# Substitutions in a nanobody against a Pseudomonas DUF4279 protein

The target is a DUF4279 domain-containing protein from Pseudomonas.

Target sequence: MNPYSFTVSLRLSGARFNPDSASTQLGMVPKWKHVSGEKRIAPSGRELSGFYETNACSYLLCQKRVGSLSEFISEQVSMLEEKSVSFRQLAESGGKAEFFVGLYVSGNSGEVIRYNLLERLGALGIDLSLDIYG

Starting nanobody, numbered sequentially: QVQLVESGGGLVQPGGSLRLSCAASGITLDDSDVGWYRQAPGKQRELVARSFWFGGTDYADSVKGRFTISRDNDKSTVYLQMNSLKPEDTAVYYCNIRDFGFGAARSINSWGQGTQVTVSS

The two are predicted to dock like this:
């Protein structure tokens, strides 16, 4: 089995979702944050074209890590469980929470995601989104 | 709706340089892959350069060391710096943004209209 590396972000979105509240609850600083309907403003104060379509934010959890994706995700799930954090209400209100994963593969690679981990993700209301590059 | 507008193409002599720009509206680039592709008459569209949302880049062998992709996520703009241009680089150049939106089963690719680059003596 060829080794692979991965980058993972936690991404949250929703029409009624509040990124600042989520950041406080998670104790994390987002990589980026967007509020629906706001014009995009550069650090210089210049307005950019377009509007953000939803409230959203992303937290970088790891970058180009080598090892087991499922073990890493299990660690993140455990930390959320310890903090009593769940995104099921966000998901039920039409929002989304996901681990956004970039996988770097250089041949035949694979891993088992055990059903117990899938159950825990489901209980927290978190999807896995896999983007695979080889 | 996403719109991509390329600019910066033109006629240039061999050995010259051009800088292509792709202005995007209706999308943030932070979690998007961006790229440049080209198509010469009678040929298939081919990858020139990619910049991945996770920070890596990928270049076609024929342009390595001569072309540089970059992006300014705050300005929603993608660039391709093309140096040491050769007649073989003559093509229509297309900007591509691959957005990994929430709720989508797959990524969504957006393409610009293309900008012509012509390298001739």
């Amino acid at each position: 089995m060829n080794p692979y590396s991965f980058t993972v972000s936690l991404r949250l979105s929703g029409a009624r979702f509040n990124p600042d509240s989520a950041s406080t609850q998670l104790g994390m600083v987002p990589k980026w944050k967007h509020v629906s309907g706001e014009k995009r403003i550069a650090p210089s104060g210049r307005e950019l074209s377009g509007f953000y379509e939803t409230n959203a934010c992303s937290y970088l959890l790891c970058q180009k890590r080598v090892g087991s994706l499922s073990e890493f995700i299990s660690e993140q799930v455990s930390m959320l469980e310890e903090k009593s954090v769940s995104f099921r209400q966000l998901a039920e209100s039409g929002g989304k929470a996901e681990f956004f994963v970039g996988l770097y593969v250089s041949g035949n690679s694979g891993e088992v995601i055990r059903y117990n981990l899938l159950e825990r993700l489901g209980a927290l209301g978190i999807d896995l989104s896999l983007d695979i590059y080889g | 709706q996403v719109q991509l507008v390329e600019s910066g193409g033109g006629l240039v002599q061999p050995g010259g340089s051009l800088r292509l720009s792709c202005a995007a509206s209706g999308i943030t680039l932070d979690d998007s892959d961006v790229g440049w592709y080209r198509q010469a008459p009678g040929k298939q569209r081919e990858l020139v350069a990619r910049s991945f949302w996770f920070g890596g880049t990928d270049y076609a062998d024929s342009v390595k060391g001569r072309f540089t992709i970059s992006r300014d996520n705050d300005k929603s703009t993608v660039y391709l710096q093309m140096n040491s241009l050769k007649p073989e680089d003559t093509a229509v150049y297309y900007c591509n943004i691959r957005d990994f939106g929430f709720g989508a089963a797959r990524s969504i690719n957006s393409w610009g209209q293309g900008t012509q680059v012509t390298v001739s003596s």

All structures and effects here are computed predictions and may not reflect real binding.

## Across the three CDRs

Round 1 tries T28L + W53Y. The binder's T28 grazes target H34 and Y52, while W53 rests against target T7, F100, V101 and G102 and hydrogen-bonds to D131. Predicted affinity is lower than for the starting design, our first reference. The variant has no reliable placement, and neither substitution can be singled out.

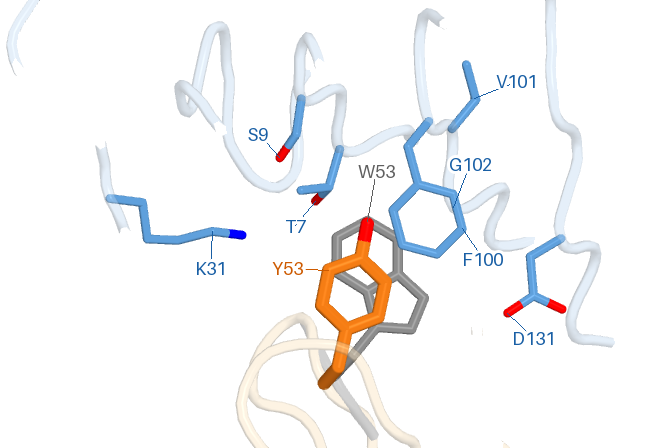
W53Y overlaid on the reference pose near target T7, F100 and D131, with the old side chain gray, the new one orange and target residues blue. Each close-up shows one of several predicted models, with close polar atoms joined by dashes; the discussion ignores those that don't recur across predictions.

Round 2 makes D31L + F102Y. The binder's D31 forms salt bridges with target R11 and K31, hydrogen-bonds to W32 and contacts F100; its F102 lies against target R11, L12, S13, K96 and E98. With both in place, the binder is expected to bind worse. Its position is uncertain, though removing the charge at 31 is a plausible cost.

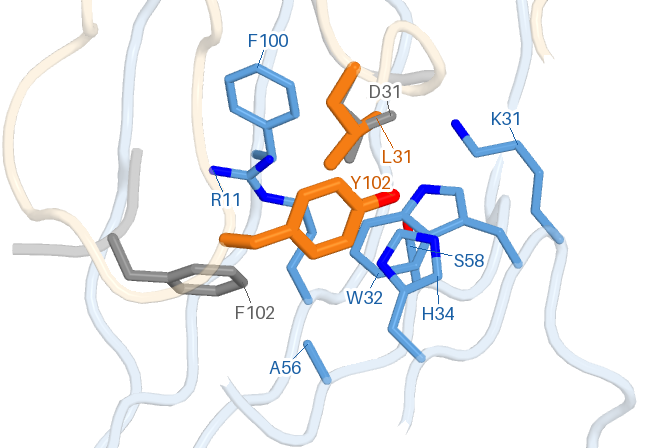
D31L + F102Y overlaid on the reference pose near target R11, K31 and W32.

Round 3 tests F102L alone, replacing the ring beside target R11, L12 and S13. The model leaves this variant less able to bind. No dependable pose emerges, so a need for the broad aromatic surface is only a guess.

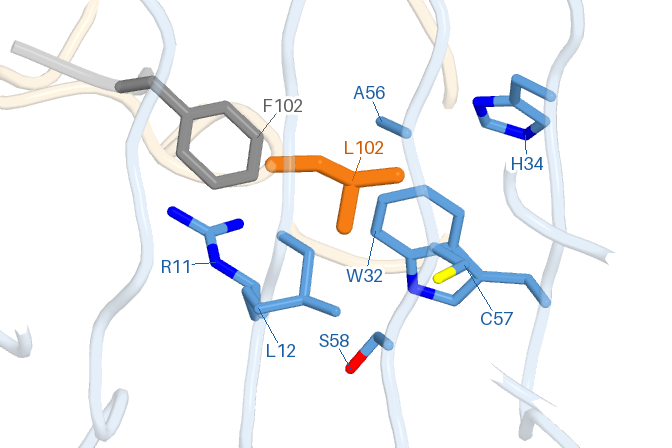
F102L overlaid on the reference pose near target R11, L12 and W32.

Round 4, T28N, changes the threonine that brushes target H34 and Y52. Predicted affinity falls. The complex is not modelled with confidence, and such faint original contacts do not explain the loss.

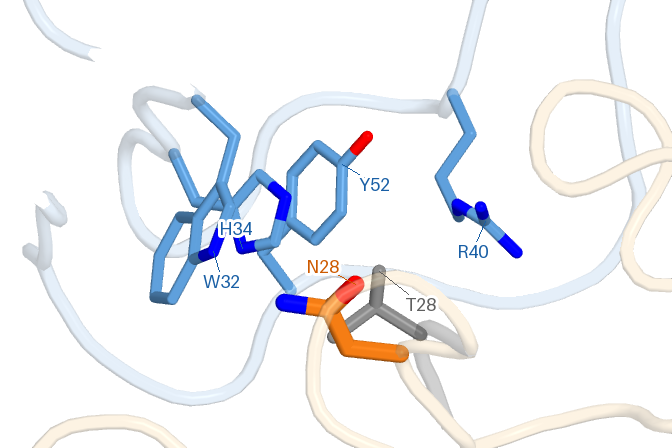
T28N overlaid on the reference pose near target W32, H34 and Y52.

Round 5 makes G101P in CDR3, where the glycine only skims target R11. The binder is expected to bind better, and this becomes the reference. Proline also just skims R11, but elsewhere binder R98 gains a salt bridge to target D131 and F54 a backbone hydrogen bond to Q63, while F102 trades target E98 for W32. Proline restricts the backbone, so it may hold the loop in a useful shape.

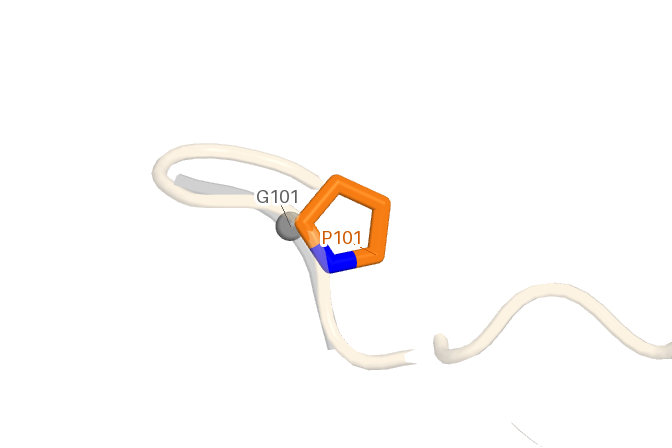
G101P, with no target residue close enough to be drawn.

Round 6 combines D31V + G55D. The binder's D31 pairs with target R11 and K31, and G55 makes a backbone hydrogen bond to target K64. The variant is predicted to be far less able to bind, and has no trustworthy pose. Lost salt bridges or lost glycine flexibility could each be responsible.

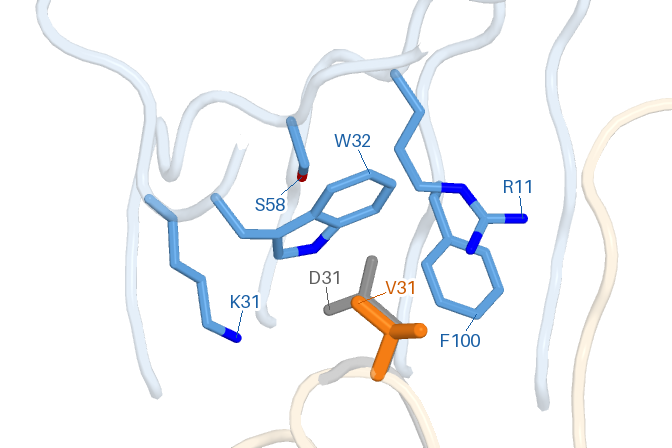
D31V overlaid on the reference pose near target R11, K31 and W32.

## Around target F100, D131 and Y133

Round 7 is F100H. The binder's F100 sits against the target's own F100 and D131, with a backbone hydrogen bond to R11. Computed affinity is about unchanged, so the reference stays. Histidine keeps the backbone bond and the contact with target F100, and hydrogen-bonds to D131, perhaps making up for its less hydrophobic ring.

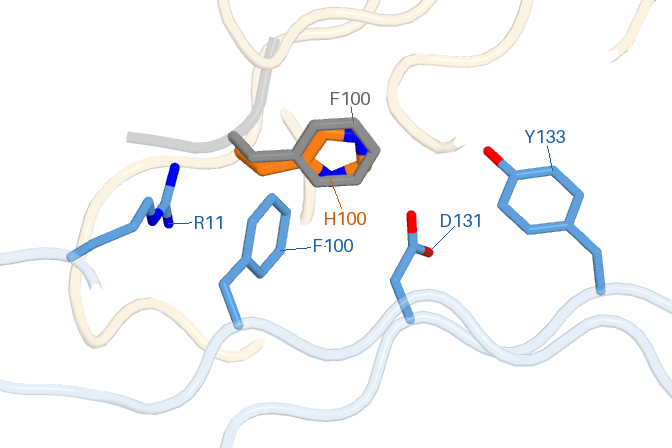
F100H beside target R11, F100 and D131.

Round 8 tries W53M, replacing the tryptophan that spans target T7 and F100 through G102 and hydrogen-bonds to D131. The binder is expected to bind far worse, with no convincing placement. Methionine is hydrophobic, but probably cannot stand in for a flat ring system bearing a hydrogen-bond donor.

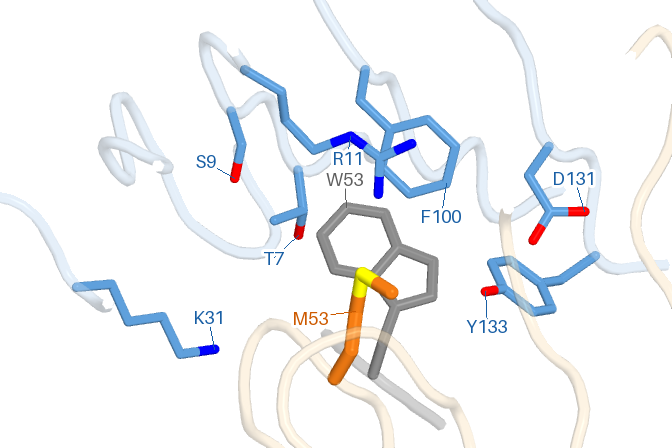
W53M near target T7, F100 and D131.

Round 9 swaps the same tryptophan for a small, branched residue with W53T. This variant is modelled as far less able to bind, and its pose is unresolved. Threonine can donate a hydrogen bond, but is likely too short to cover the patch.

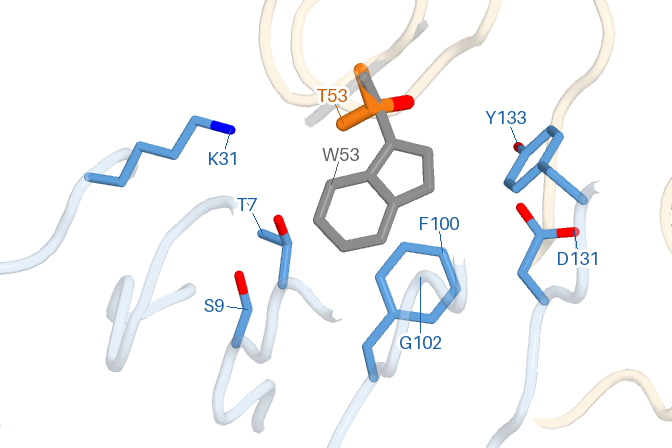
W53T overlaid on the reference pose near target T7, F100 and D131.

Round 10, W53S, puts a still smaller residue against those target strands. Predicted affinity is far lower, again without a credible pose. As with threonine, a hydroxyl seems a poor replacement for the indole's surface.

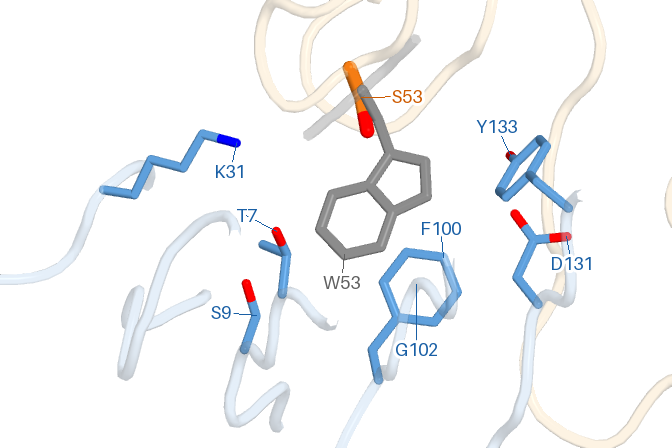
W53S overlaid on the reference pose near target T7, F100 and D131.

Round 11 makes D33S. The binder's D33 touches and hydrogen-bonds to target Y133, but also sits near the negatively charged D131. With serine in place, the model expects better binding, and the variant becomes the reference. Serine keeps both interactions with Y133, while binder R50 gains a hydrogen bond to the target's G134 backbone and R98 settles against Y133. Relief of charge repulsion is the likely reason.

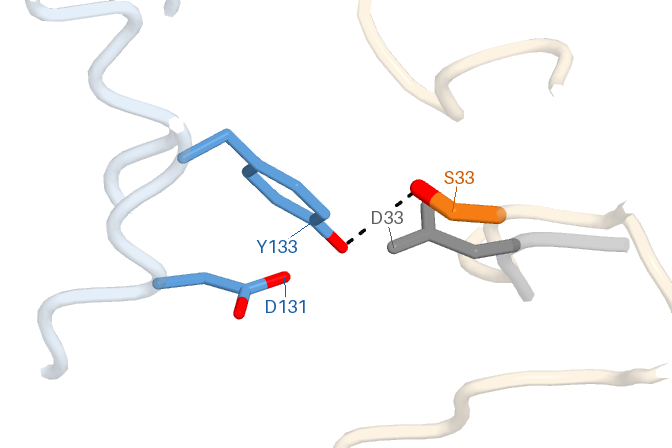
D33S beside target D131 and Y133.

Round 12 tests F52L, at a binder ring lying against target Y104 and Y133. The variant is predicted to bind about as well and is not carried forward. Leucine reaches both tyrosines, binder R50 now contacts Y133, and binder D58 touches and hydrogen-bonds to Y104. Hydrophobic bulk may be enough here, with help from neighbours.

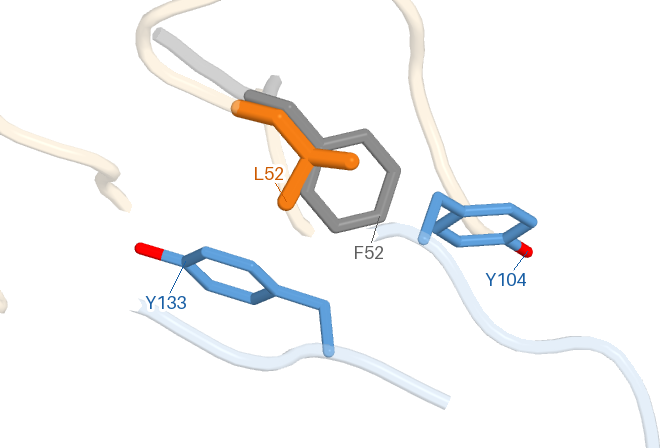
F52L beside target Y104 and Y133.

## The CDR loops from target K31 to Y104

Round 13 isolates D31L, replacing the aspartate that bridges target R11 and K31 and contacts W32 and F100. Computed affinity is far lower. Leucine retains only a nonpolar contact with W32; binder D30 also loses W32, and R98 its hydrogen bond to target Y133. This positively charged site appears to need a negative partner, consistent with the earlier pairs that removed D31.

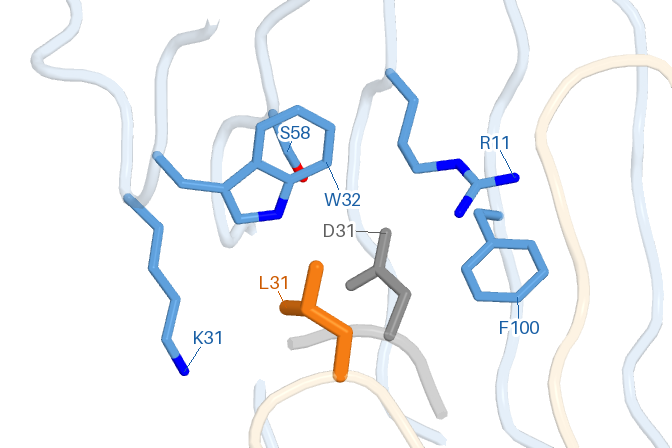
D31L near target R11, K31 and W32.

Round 14 pairs W53R + F102L. The binder's W53 covers target T7, F100 through G102 and Y133 and bonds to D131, while F102 meets target R11, L12, S13 and K96. The binder is expected to bind worse. Arginine keeps only target F100, whereas leucine holds the old contacts and adds E98. Binder D30 loses W32, and D31 loses F100 and its salt bridge to K31. The shrunken footprint at 53 is suspect, but F102L was also unfavorable alone, so the cause cannot be assigned.

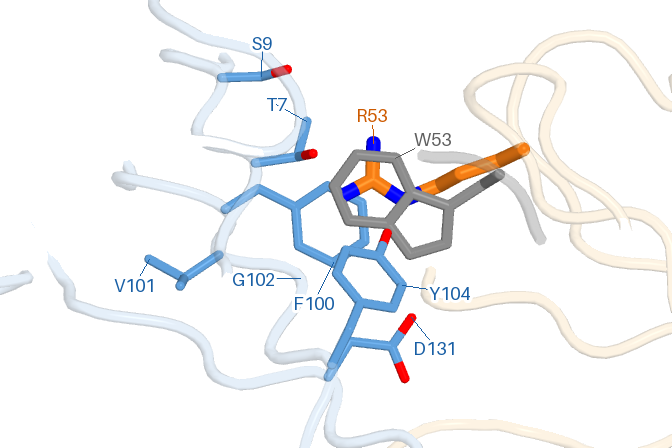
W53R near target T7, F100 and D131.

Round 15 is F54L. The binder's F54 lies against target T7, G102, Y104 and Y133, with a backbone hydrogen bond to Q63. The prediction leaves this variant far less able to bind. Leucine gains target L103 and a backbone hydrogen bond to T7 but loses Y104 and Q63, and binder R50 lets go of G134. The larger ring may be needed to reach both tyrosines.

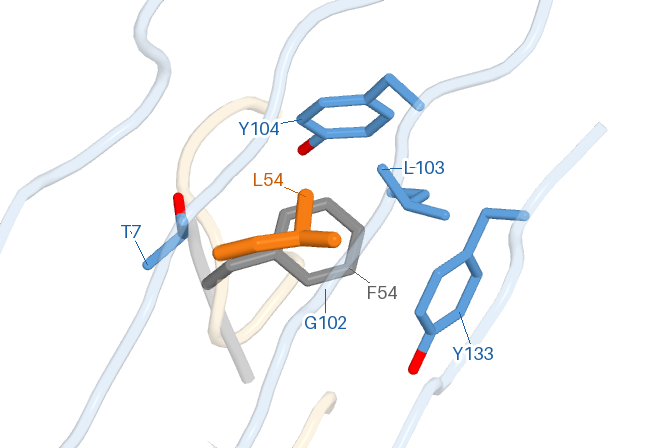
F54L near target T7, Y104 and Y133.

Round 16 makes T28F + D30M. The binder's T28 lightly touches target H34, R40 and Y52; D30 leans on W32 and makes a backbone hydrogen bond to K31. Predicted affinity is higher, and both are kept. F28 lies against target W32 and H34, while M30 keeps the backbone bond and exchanges W32 for K31 and P43. Framework residue D74 also gains contact with target S44, including a hydrogen bond to its backbone. Added nonpolar contact plausibly helps, though neither substitution was tested alone.

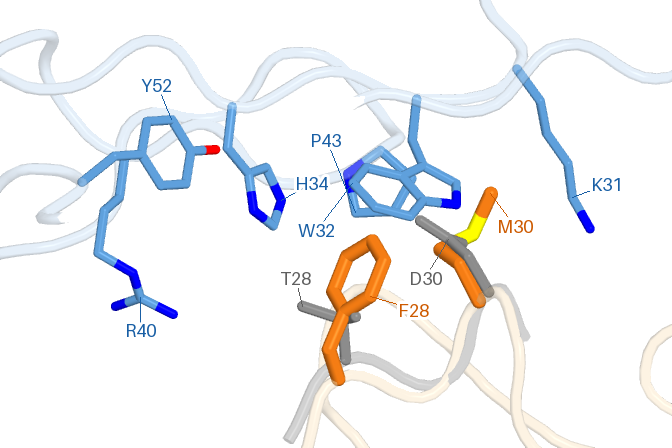
T28F + D30M near target K31, W32, H34 and P43.

## What this target wants from a binder

The best design carries T28F + D30M + D33S + G101P. It is predicted to bind far better than the start, with moderate confidence in the modelled interface.

Final sequence: QVQLVESGGGLVQPGGSLRLSCAASGIFLMDSSVGWYRQAPGKQRELVARSFWFGGTDYADSVKGRFTISRDNDKSTVYLQMNSLKPEDTAVYYCNIRDFPFGAARSINSWGQGTQVTVSS

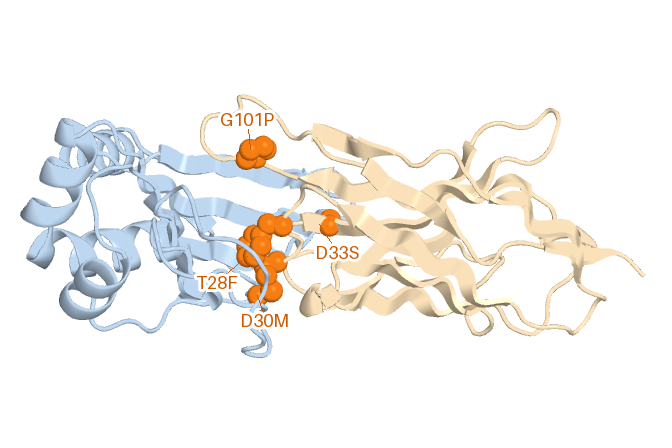
The final complex, with the target pale blue, the binder pale orange and side chains that differ from the start as orange spheres.

The predictions favor an aromatic core in the binder: W53 across the target strands near F100 and D131, and F54 reaching target Y104 and Y133. They also favor phenylalanine at 102 and an acidic residue at 31, facing target R11 and K31. Near target D131, they prefer neutral serine at 33, with binder R98 supplying the opposite charge.

Proline suits binder position 101, and F28 with M30 is favored as a pair along target K31, W32, H34 and P43. There is some latitude at 52, which accepts leucine, and at 100, which accepts histidine.

The changes that the predictions discourage are replacing W53, shrinking F54 or F102 to leucine, making position 31 hydrophobic, putting asparagine at 28 and leaving a negative charge at 33.